# Mutational variants of a minibinder against MobA

The target is the bacterial plasmid mobilization protein MobA.

Target sequence: MAKNKRSGSEVRQRTKVITLRVNNRLASEIRRRAKNEGLTISEYIRTASLNNEIKQRVPSRYLYELIRLGRMQKKLFDKGKRPKDKEYLEVMHKIILLCDEMKIVTKRISDIYNEMDLIKDEIKIIKRLHKNKYPGSALFK

Starting binder: MSEREREERELRAILRELRRIYSSLEDLNAENQEVRAAVGGEFIPTFREIRRRLAADMELVEAMIAFFERKLEEVER

A model of the two together, with the target as the first chain:
């Protein structure tokens, strides 16, 4: 094994390999997420694991509103306001609601893509089983 | 580009994606019906369940589209 190759490569470029084993369903989901971001699978994994700048599937308006509400919450906290105070509770409820909206949208889209992939696979299996039973069938082609 | 214009563009982008997803669900629903008609038999319960899953997903996407259409109307006002 050529030990010196790793030292030089490590200093100047990405030469290390990290291996990840996943089942077919998770592999398909990772592939789908990378495509949605316009990234290769390797680029997606590296970016997702190393920084938090991959944009969620949420309009920037919600992110800006969350930052604004968070700043209001901090200001109220610094003034001694707590959840028992109406002003603080109202901001807390808006933050919770906005986080729920952001989470719901992201989760719903992800779940729907995964569900479509599962259904496609189920139909494909049924077509194959039918073709095996009835080889002369002109099913769908 | 103004903040309003940026918001409109982002809302339209998510709506385009949601509409594309809805169209894909419609295509899958049509394929499920086609395969059910051709295969039938022992797989009828399976096709029925797939139709139910697709209907639920289409309902969810419709709700998301309505939500973002309402938000887009608010920005355009």
């Amino acid at each position: 094994m050529a030990k010196n190759k790793r030292s030089g490569s490590e200093v100047r470029q990405r030469t290390k390999v990290i291996t990840l084993r996943v089942n077919n369903r998770l592999a398909s989901e990772i592939r789908r997420r990378a495509k949605n971001e316009g990234l290769t699978i390797s680029e997606y994994i590296r970016t997702a694991s190393l920084n938090n700048e991959i944009k969620q599937r949420v309009p920037s308006r919600y992110l800006y509103e969350l930052i604004r509400l968070g700043r209001m919450q901090k200001k109220l906290f610094d003034k001694g306001k707590r959840p028992k105070d109406k002003e603080y509770l109202e901001v807390m409820h808006k933050i919770i609601l906005l986080c729920d909206e952001m989470k719901i949208v992201t989760k719903r889209i992800s779940d729907i893509y995964n569900e479509m992939d599962l259904i496609k696979d189920e139909i494909k299996i049924i077509k194959r089983l039918h073709k095996n039973k009835y080889p002369g069938s002109a099913l769908f082609k | 580009m103004s903040e309003r214009e940026r918001e409109e563009r982002e809302l339209r982008a998510i709506l385009r994606e949601l509409r594309r997803i809805y169209s894909s669900l419609e295509d899958l629903n049509a394929e499920n019906q086609e395969v059910r008609a051709a295969v039938g038999g022992e797989f009828i319960p399976t096709f029925r369940e797939i139709r139910r899953r697709l209907a639920a997903d289409m309902e969810l996407v419709e709700a998301m589209i309505a939500f973002f259409e309402r938000k887009l109307e608010e920005v355009e006002r």

Every structure and every effect on binding described here is computed, not measured.

## 1. Glutamate 7 to serine

In the starting binder, the initial reference, Glu7 of helix 1 lies against target Arg61 and forms a salt bridge with it. The mutation is predicted to be neutral, so the reference stays. Ser7 finds no lasting partner, which suggests that this salt bridge contributes little.

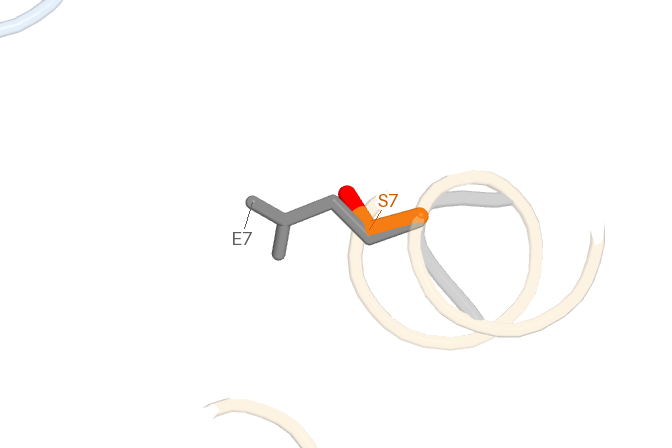
Glutamate 7 (gray) to serine (orange), with the old binder overlaid on the new pose and no target residue (otherwise blue) near enough to draw. Here and below, any dashes link polar atoms that lie close in one sampled model; some don't hold up in repeat predictions, and the text doesn't count them.

## 2. Aspartate 57 to isoleucine, lysine 71 to tryptophan

Both helix 2 residues sit near like charges: Asp57 against target Glu115, and Lys71 near target Arg61. Together the mutations are predicted to impair binding and are dropped. Ile57 touches target Ile112 and Glu115, and Trp71 spreads over target Val58, Pro59, Arg61 and Tyr62. However, binder Leu18 and Leu28 separate from target Ile109 and Met116, respectively, which may outweigh the new packing.

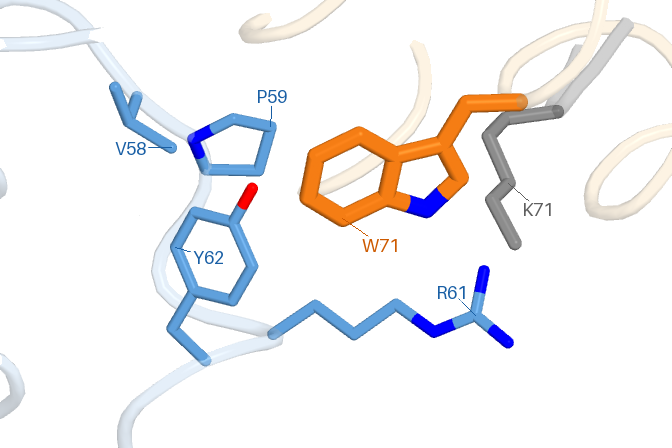
Lysine 71 to tryptophan, with target Val58, Pro59, Arg61 and Tyr62.

## 3. Glutamate 17 to glutamine, aspartate 57 to tyrosine

Glu17 in helix 1 forms a salt bridge with target Arg57 and a hydrogen bond with target Tyr113, while binder Asp57 faces target Glu115. Predicted affinity is higher, and this variant becomes the reference.

In a shifted pose, Gln17 rests on target Ile109, Tyr57 covers target Ile112 and Glu115, and binder Ile21 gains target Ile109, Ile112 and Met116. Trading charge repulsion for aromatic packing plausibly helps. Still, neither mutation is tested alone, and variant 2 removes the same charge without a net gain.

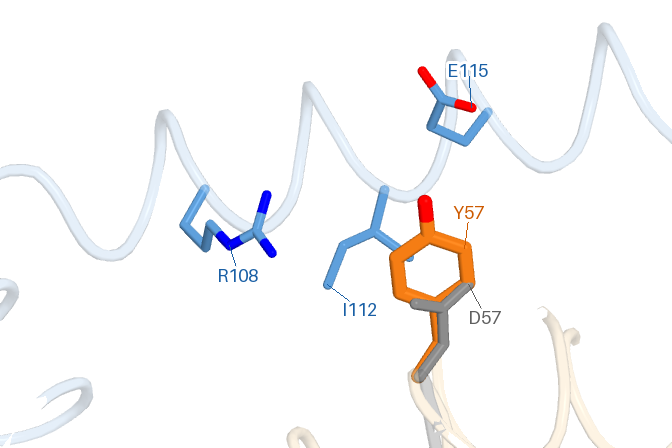
Aspartate 57 to tyrosine, with target Arg108, Ile112 and Glu115.

## 4. Alanine 63 to glycine

Ala63 in helix 2 only grazes target Met92 and Ile96. The variant is expected to be a weaker binder and is set aside. Gly63 has no stable contact, the pose moves, and binder Ile21 loses target Ile112 and Met116. Glycine's flexibility may loosen the helix here.

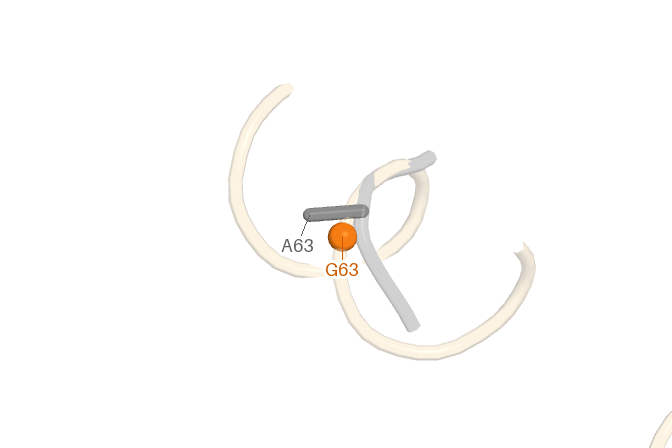
Alanine 63 to glycine, with no target residue close enough to show.

## 5. Leucine 28 to isoleucine, phenylalanine 43 to tyrosine

Leu28 in helix 1 nestles among target Met116, Ile119 and Lys120, and Phe43 in helix 2 meets target Ile126 and Leu129. The pair is predicted to be deleterious and is not kept. Ile28 loses target Ile119, and Tyr43 loses target Leu129. Altered branching or an added hydroxyl may fit this hydrophobic surface less well, though their effects cannot be separated.

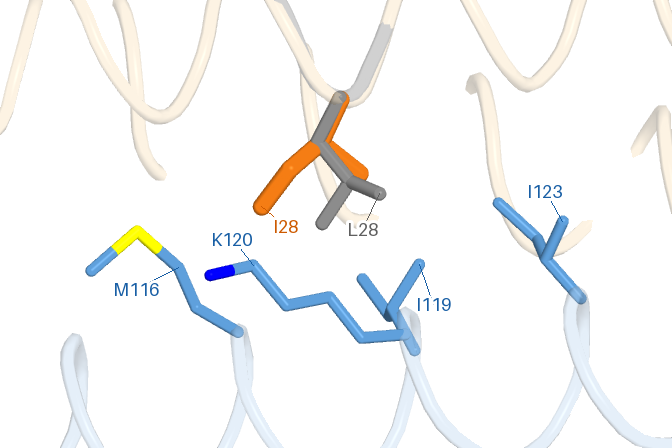
Leucine 28 to isoleucine, with target Met116, Ile119, Lys120 and Ile123.

## 6. Alanine 38 to glycine, arginine 53 to alanine

Ala38, late in helix 1, brushes target His130 and Leu139. Arg53 in helix 2 forms salt bridges with target Glu115 and Glu122 and leans on target Ile119. By the model, this variant is far less likely to bind, and it is discarded. No reliable pose emerges, so new contacts cannot be assigned. Lost charge pairing is a plausible cause, as is a less stable helix.

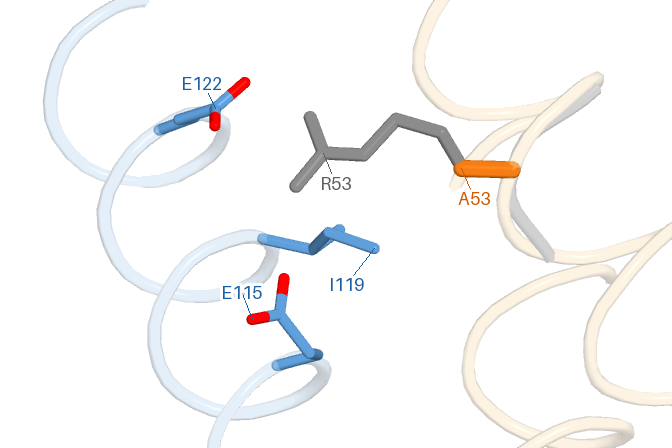
Arginine 53 to alanine, overlaid on the reference pose with target Glu115, Ile119 and Glu122.

## 7. Phenylalanine 68 to leucine

Phe68, late in helix 2, contacts target Asp100 and Val105. Predicted affinity is much lower with leucine, so phenylalanine stays. Leu68 makes no persistent contact, and in the altered pose binder Ile21 leaves target Ile109, Ile112 and Met116. The large ring probably anchors this end of the binder in a way the smaller side chain cannot.

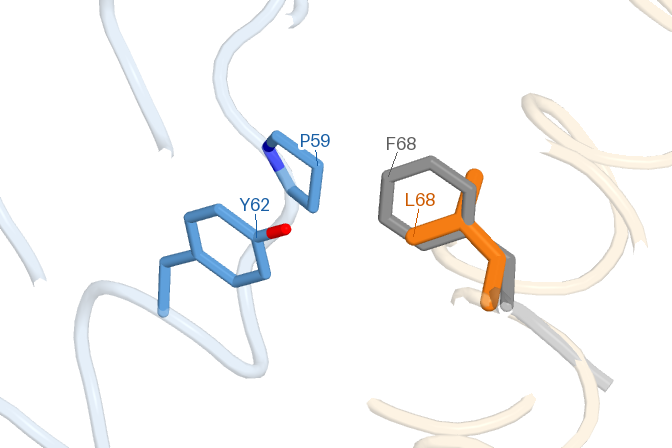
Phenylalanine 68 to leucine, with target Pro59 and Tyr62.

## 8. Glutamate 10 to glycine

Glu10 in helix 1 has no consistent target partner in the reference. The mutation is predicted to improve binding and is carried forward. Gly10 lightly touches target Arg61, and the pose adjusts: binder Glu3 pairs with target Arg68 and binder Ile14 reaches target Pro59, although binder Leu18 and Ile21 lose some packing. Removing an unengaged side chain may let the start of the helix settle closer to the target.

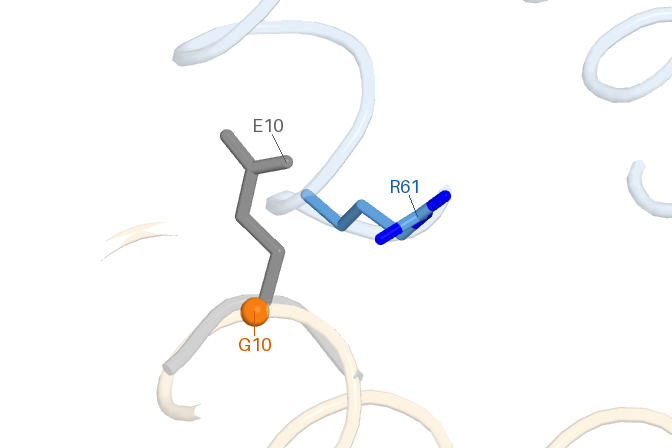
Glutamate 10 to glycine, with target Arg61.

## 9. Arginine 6 to aspartate, phenylalanine 43 to arginine

Arg6 in helix 1 lies near the similarly charged target Arg68, and binder Phe43 covers target Ile126 and Leu129. The variant is expected to be a much weaker binder, leaving the reference unchanged. Asp6 just reaches target Tyr64, while Arg43 holds no contact. Replacing a hydrophobic ring with a charge likely costs more than any relief of repulsion, although Asp6 may share the responsibility.

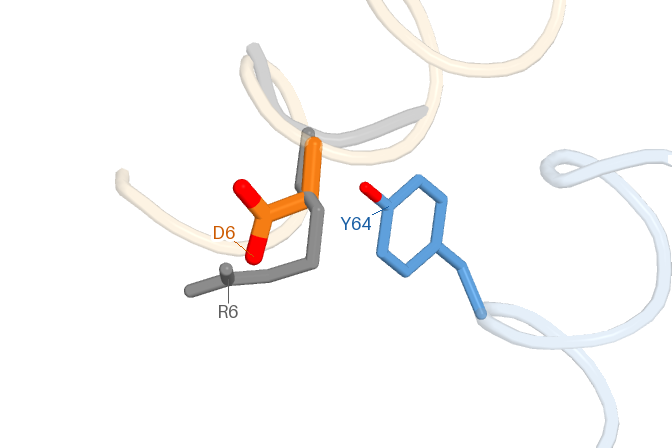
Arginine 6 to aspartate, with target Tyr64.

## 10. Glycine 10 to glutamate, tyrosine 57 to proline

Binder Gly10 skims target Arg61, and binder Tyr57 lies across target Asp111, Ile112 and Glu115. These mutations are predicted to be strongly deleterious and are rejected. Glu10 only grazes target Lys103, and Pro57 retains just target Ile112. The first mutation reverses the gain of variant 8, while proline, lacking a backbone amide hydrogen, probably distorts helix 2.

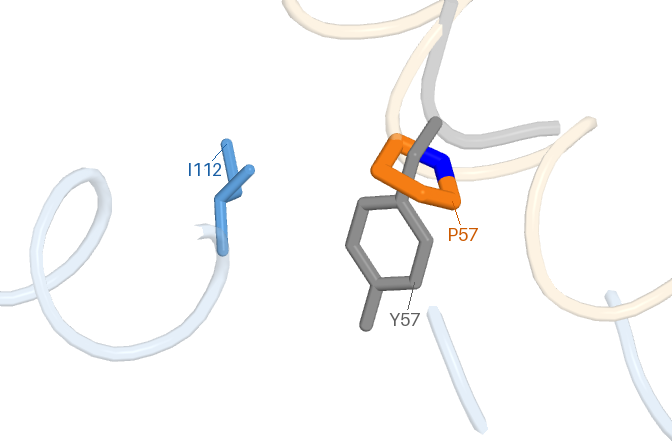
Tyrosine 57 to proline, with target Ile112.

## 11. Isoleucine 14 to leucine, glutamate 49 to asparagine

Ile14 in helix 1 touches target Pro59, Arg61 and Tyr62, whereas Glu49 in helix 2 has no regular partner. The model finds this variant more likely to bind, and it becomes the reference. Leu14 keeps target Pro59 and Arg61, Asn49 stays unengaged, and binder Ser24 gains target Met116. The contacts do not clearly explain the gain; leucine's greater preference for helices may contribute.

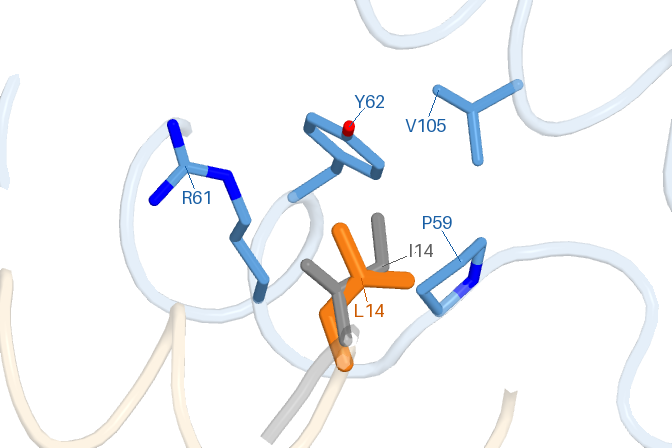
Isoleucine 14 to leucine, with target Pro59, Arg61, Tyr62 and Val105.

## 12. Arginine 20 to glycine

Arg20 in helix 1 makes no sustained contact with the target. Predicted affinity is essentially unchanged, and the reference stands. Gly20 is equally uninvolved, suggesting that this side chain is dispensable.

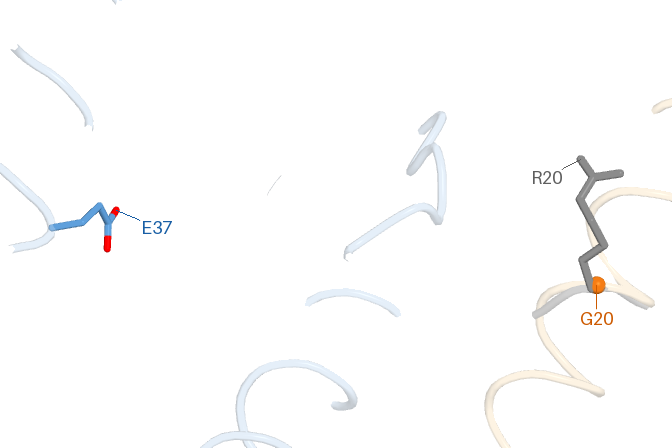
Arginine 20 to glycine, with target Glu37.

## 13. Glutamate 3 to aspartate, valine 39 to leucine

At opposite ends of helix 1, Glu3 now pairs with target Lys94, and Val39 sits against target His130 and Phe140. The combination is predicted to be neutral and is not adopted. Asp3 forms a salt bridge with target Arg68 instead, and Leu39 keeps valine's partners. Each mutation preserves its position's chemistry, which probably explains the tolerance.

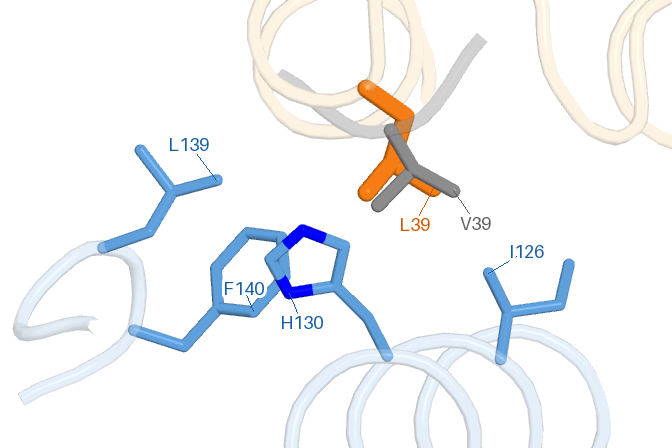
Valine 39 to leucine, with target Ile126, His130, Leu139 and Phe140.

## 14. Arginine 6 to tyrosine, glutamate 31 to alanine

In helix 1, Arg6 rests against target Arg68 despite their like charges, and Glu31 forms a salt bridge with target Lys127. The variant is expected to bind about as well as the reference, which stays. Tyr6 contacts target Tyr64 and Arg68, Ala31 has no partner, and binder Glu7 loses its bridge to target Arg61. The gains and losses may cancel, or each may be small.

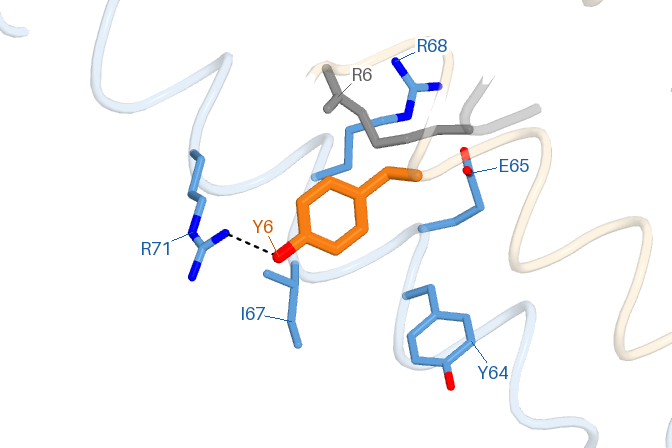
Arginine 6 to tyrosine, with target Tyr64, Glu65, Ile67, Arg68 and Arg71.

## 15. Valine 39 to isoleucine

Binder Val39 touches target His130 and Phe140. No appreciable change in binding is predicted, so valine remains. Ile39 keeps those neighbors and adds target Ile126. As with leucine in variant 13, extra hydrophobic bulk seems to fit here without adding much.

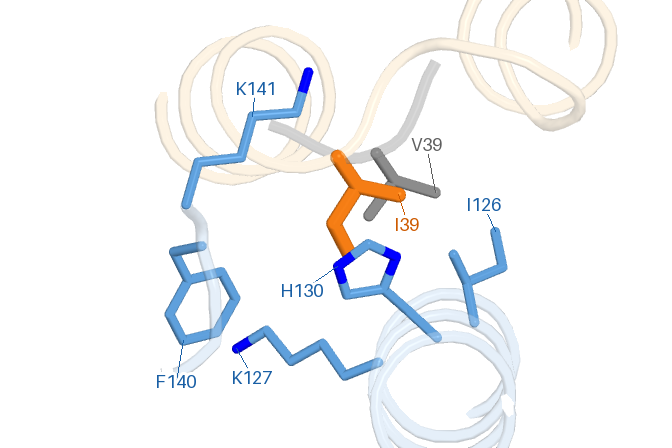
Valine 39 to isoleucine, with target Ile126, Lys127, His130, Phe140 and Lys141.

## 16. Leucine 54 to tryptophan, lysine 71 to arginine

In helix 2, Leu54 meets target Ile119, and Lys71 pairs with target Glu101 near target Arg61. Predicted affinity is about the same, and neither mutation is retained. Arg71 reproduces lysine's charge interactions, while Trp54 only brushes target Ile119. Binder Asn32 and Phe47 gain target Ile123, perhaps offsetting the packing lost at binder Ser24, Leu25 and Arg53.

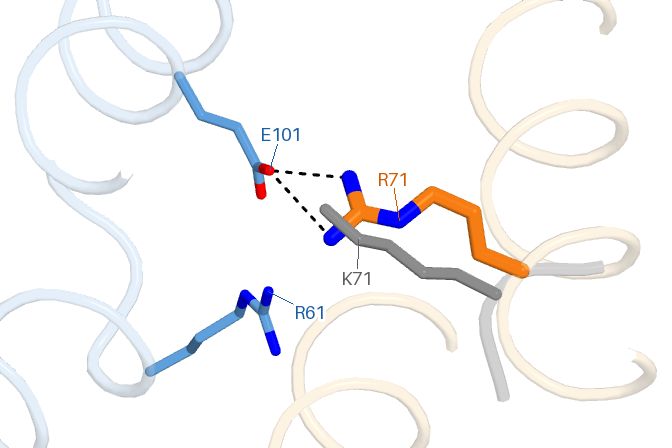
Lysine 71 to arginine, with target Arg61 and Glu101.

## 17. Isoleucine 21 to threonine, glutamate 31 to glycine

Ile21, midway along helix 1, lies against target Ile109 and Tyr113, and binder Glu31 pairs with target Lys127. The mutations are predicted to impair binding severely and are dropped. In a displaced pose, Thr21 hydrogen-bonds to target Tyr113 but loses Ile109, and Gly31 has no partner. Since variant 14 tolerates losing the Glu31 salt bridge, likelier causes are polarity at position 21, glycine within the helix, or both.

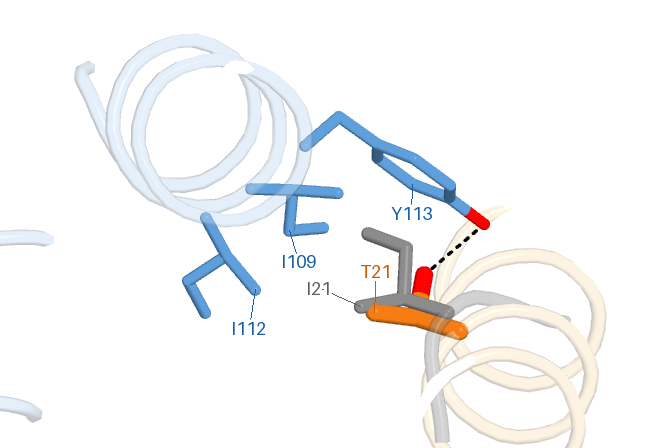
Isoleucine 21 to threonine, with target Ile109, Ile112 and Tyr113.

## 18. Leucine 14 to phenylalanine, phenylalanine 68 to leucine

Binder Leu14 contacts target Pro59 and Arg61, and binder Phe68 rests on target Glu101 and Val105. This variant is less likely to bind, by the model, and is not kept. Phe14 reaches target Pro59, Tyr62, Val105 and Ile109, but Leu68 again disengages, and binder Glu3 loses target Lys94. Given variant 7, the missing ring at position 68 is the probable cause.

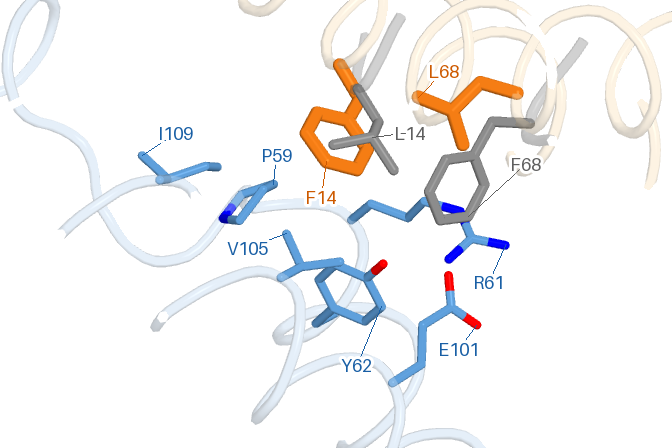
Leucine 14 to phenylalanine and phenylalanine 68 to leucine, with target Pro59, Arg61, Tyr62, Glu101, Val105 and Ile109.

## Final design and target preferences

The best design is variant 11, which is expected to be a much stronger binder than the start. It carries glutamate 10 to glycine, isoleucine 14 to leucine, glutamate 17 to glutamine, glutamate 49 to asparagine and aspartate 57 to tyrosine.

Final binder: MSEREREERGLRALLRQLRRIYSSLEDLNAENQEVRAAVGGEFIPTFRNIRRRLAAYMELVEAMIAFFERKLEEVER

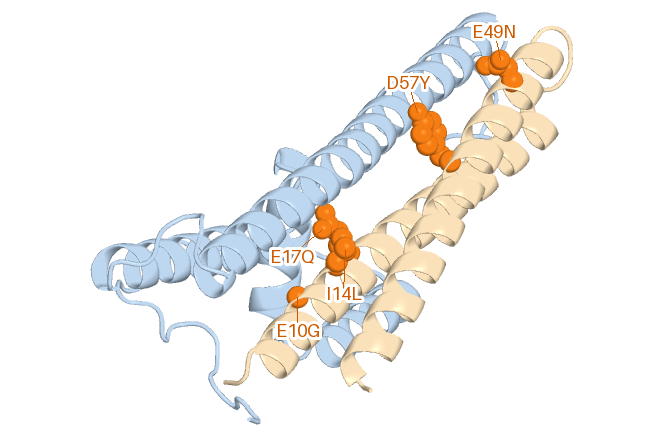
The final complex, with the target pale blue, the binder pale orange and side chains that differ from the start as orange spheres.

The predictions favor a binder whose two helices cover the target's hydrophobic stripe of Val105, Ile109, Ile112, Met116, Ile119, Ile126 and Leu129. The binder's aliphatic Ile21, Leu25 and Leu28 line the middle, with aromatic Phe43 and Phe68 at the ends. Of these, only Phe68 is tested alone. Beside the stripe, the target's acidic Glu115 and Glu122 appear to suit a positive residue at binder position 53 and an uncharged aromatic one at 57. Near target Pro59 and Arg61, the model favors glycine at binder position 10 and, less certainly, leucine at 14.

Binder positions 7 and 20 tolerate smaller side chains, and 39 accepts larger aliphatic ones. The predictions argue against shrinking Phe68 or putting glycine at 63. From paired mutations, they also disfavor more polar residues at binder positions 21 and 43, removal of Arg53, and proline at 57. Overall, they favor preserving the hydrophobic packing and the helices that support it over adding contacts at the edges.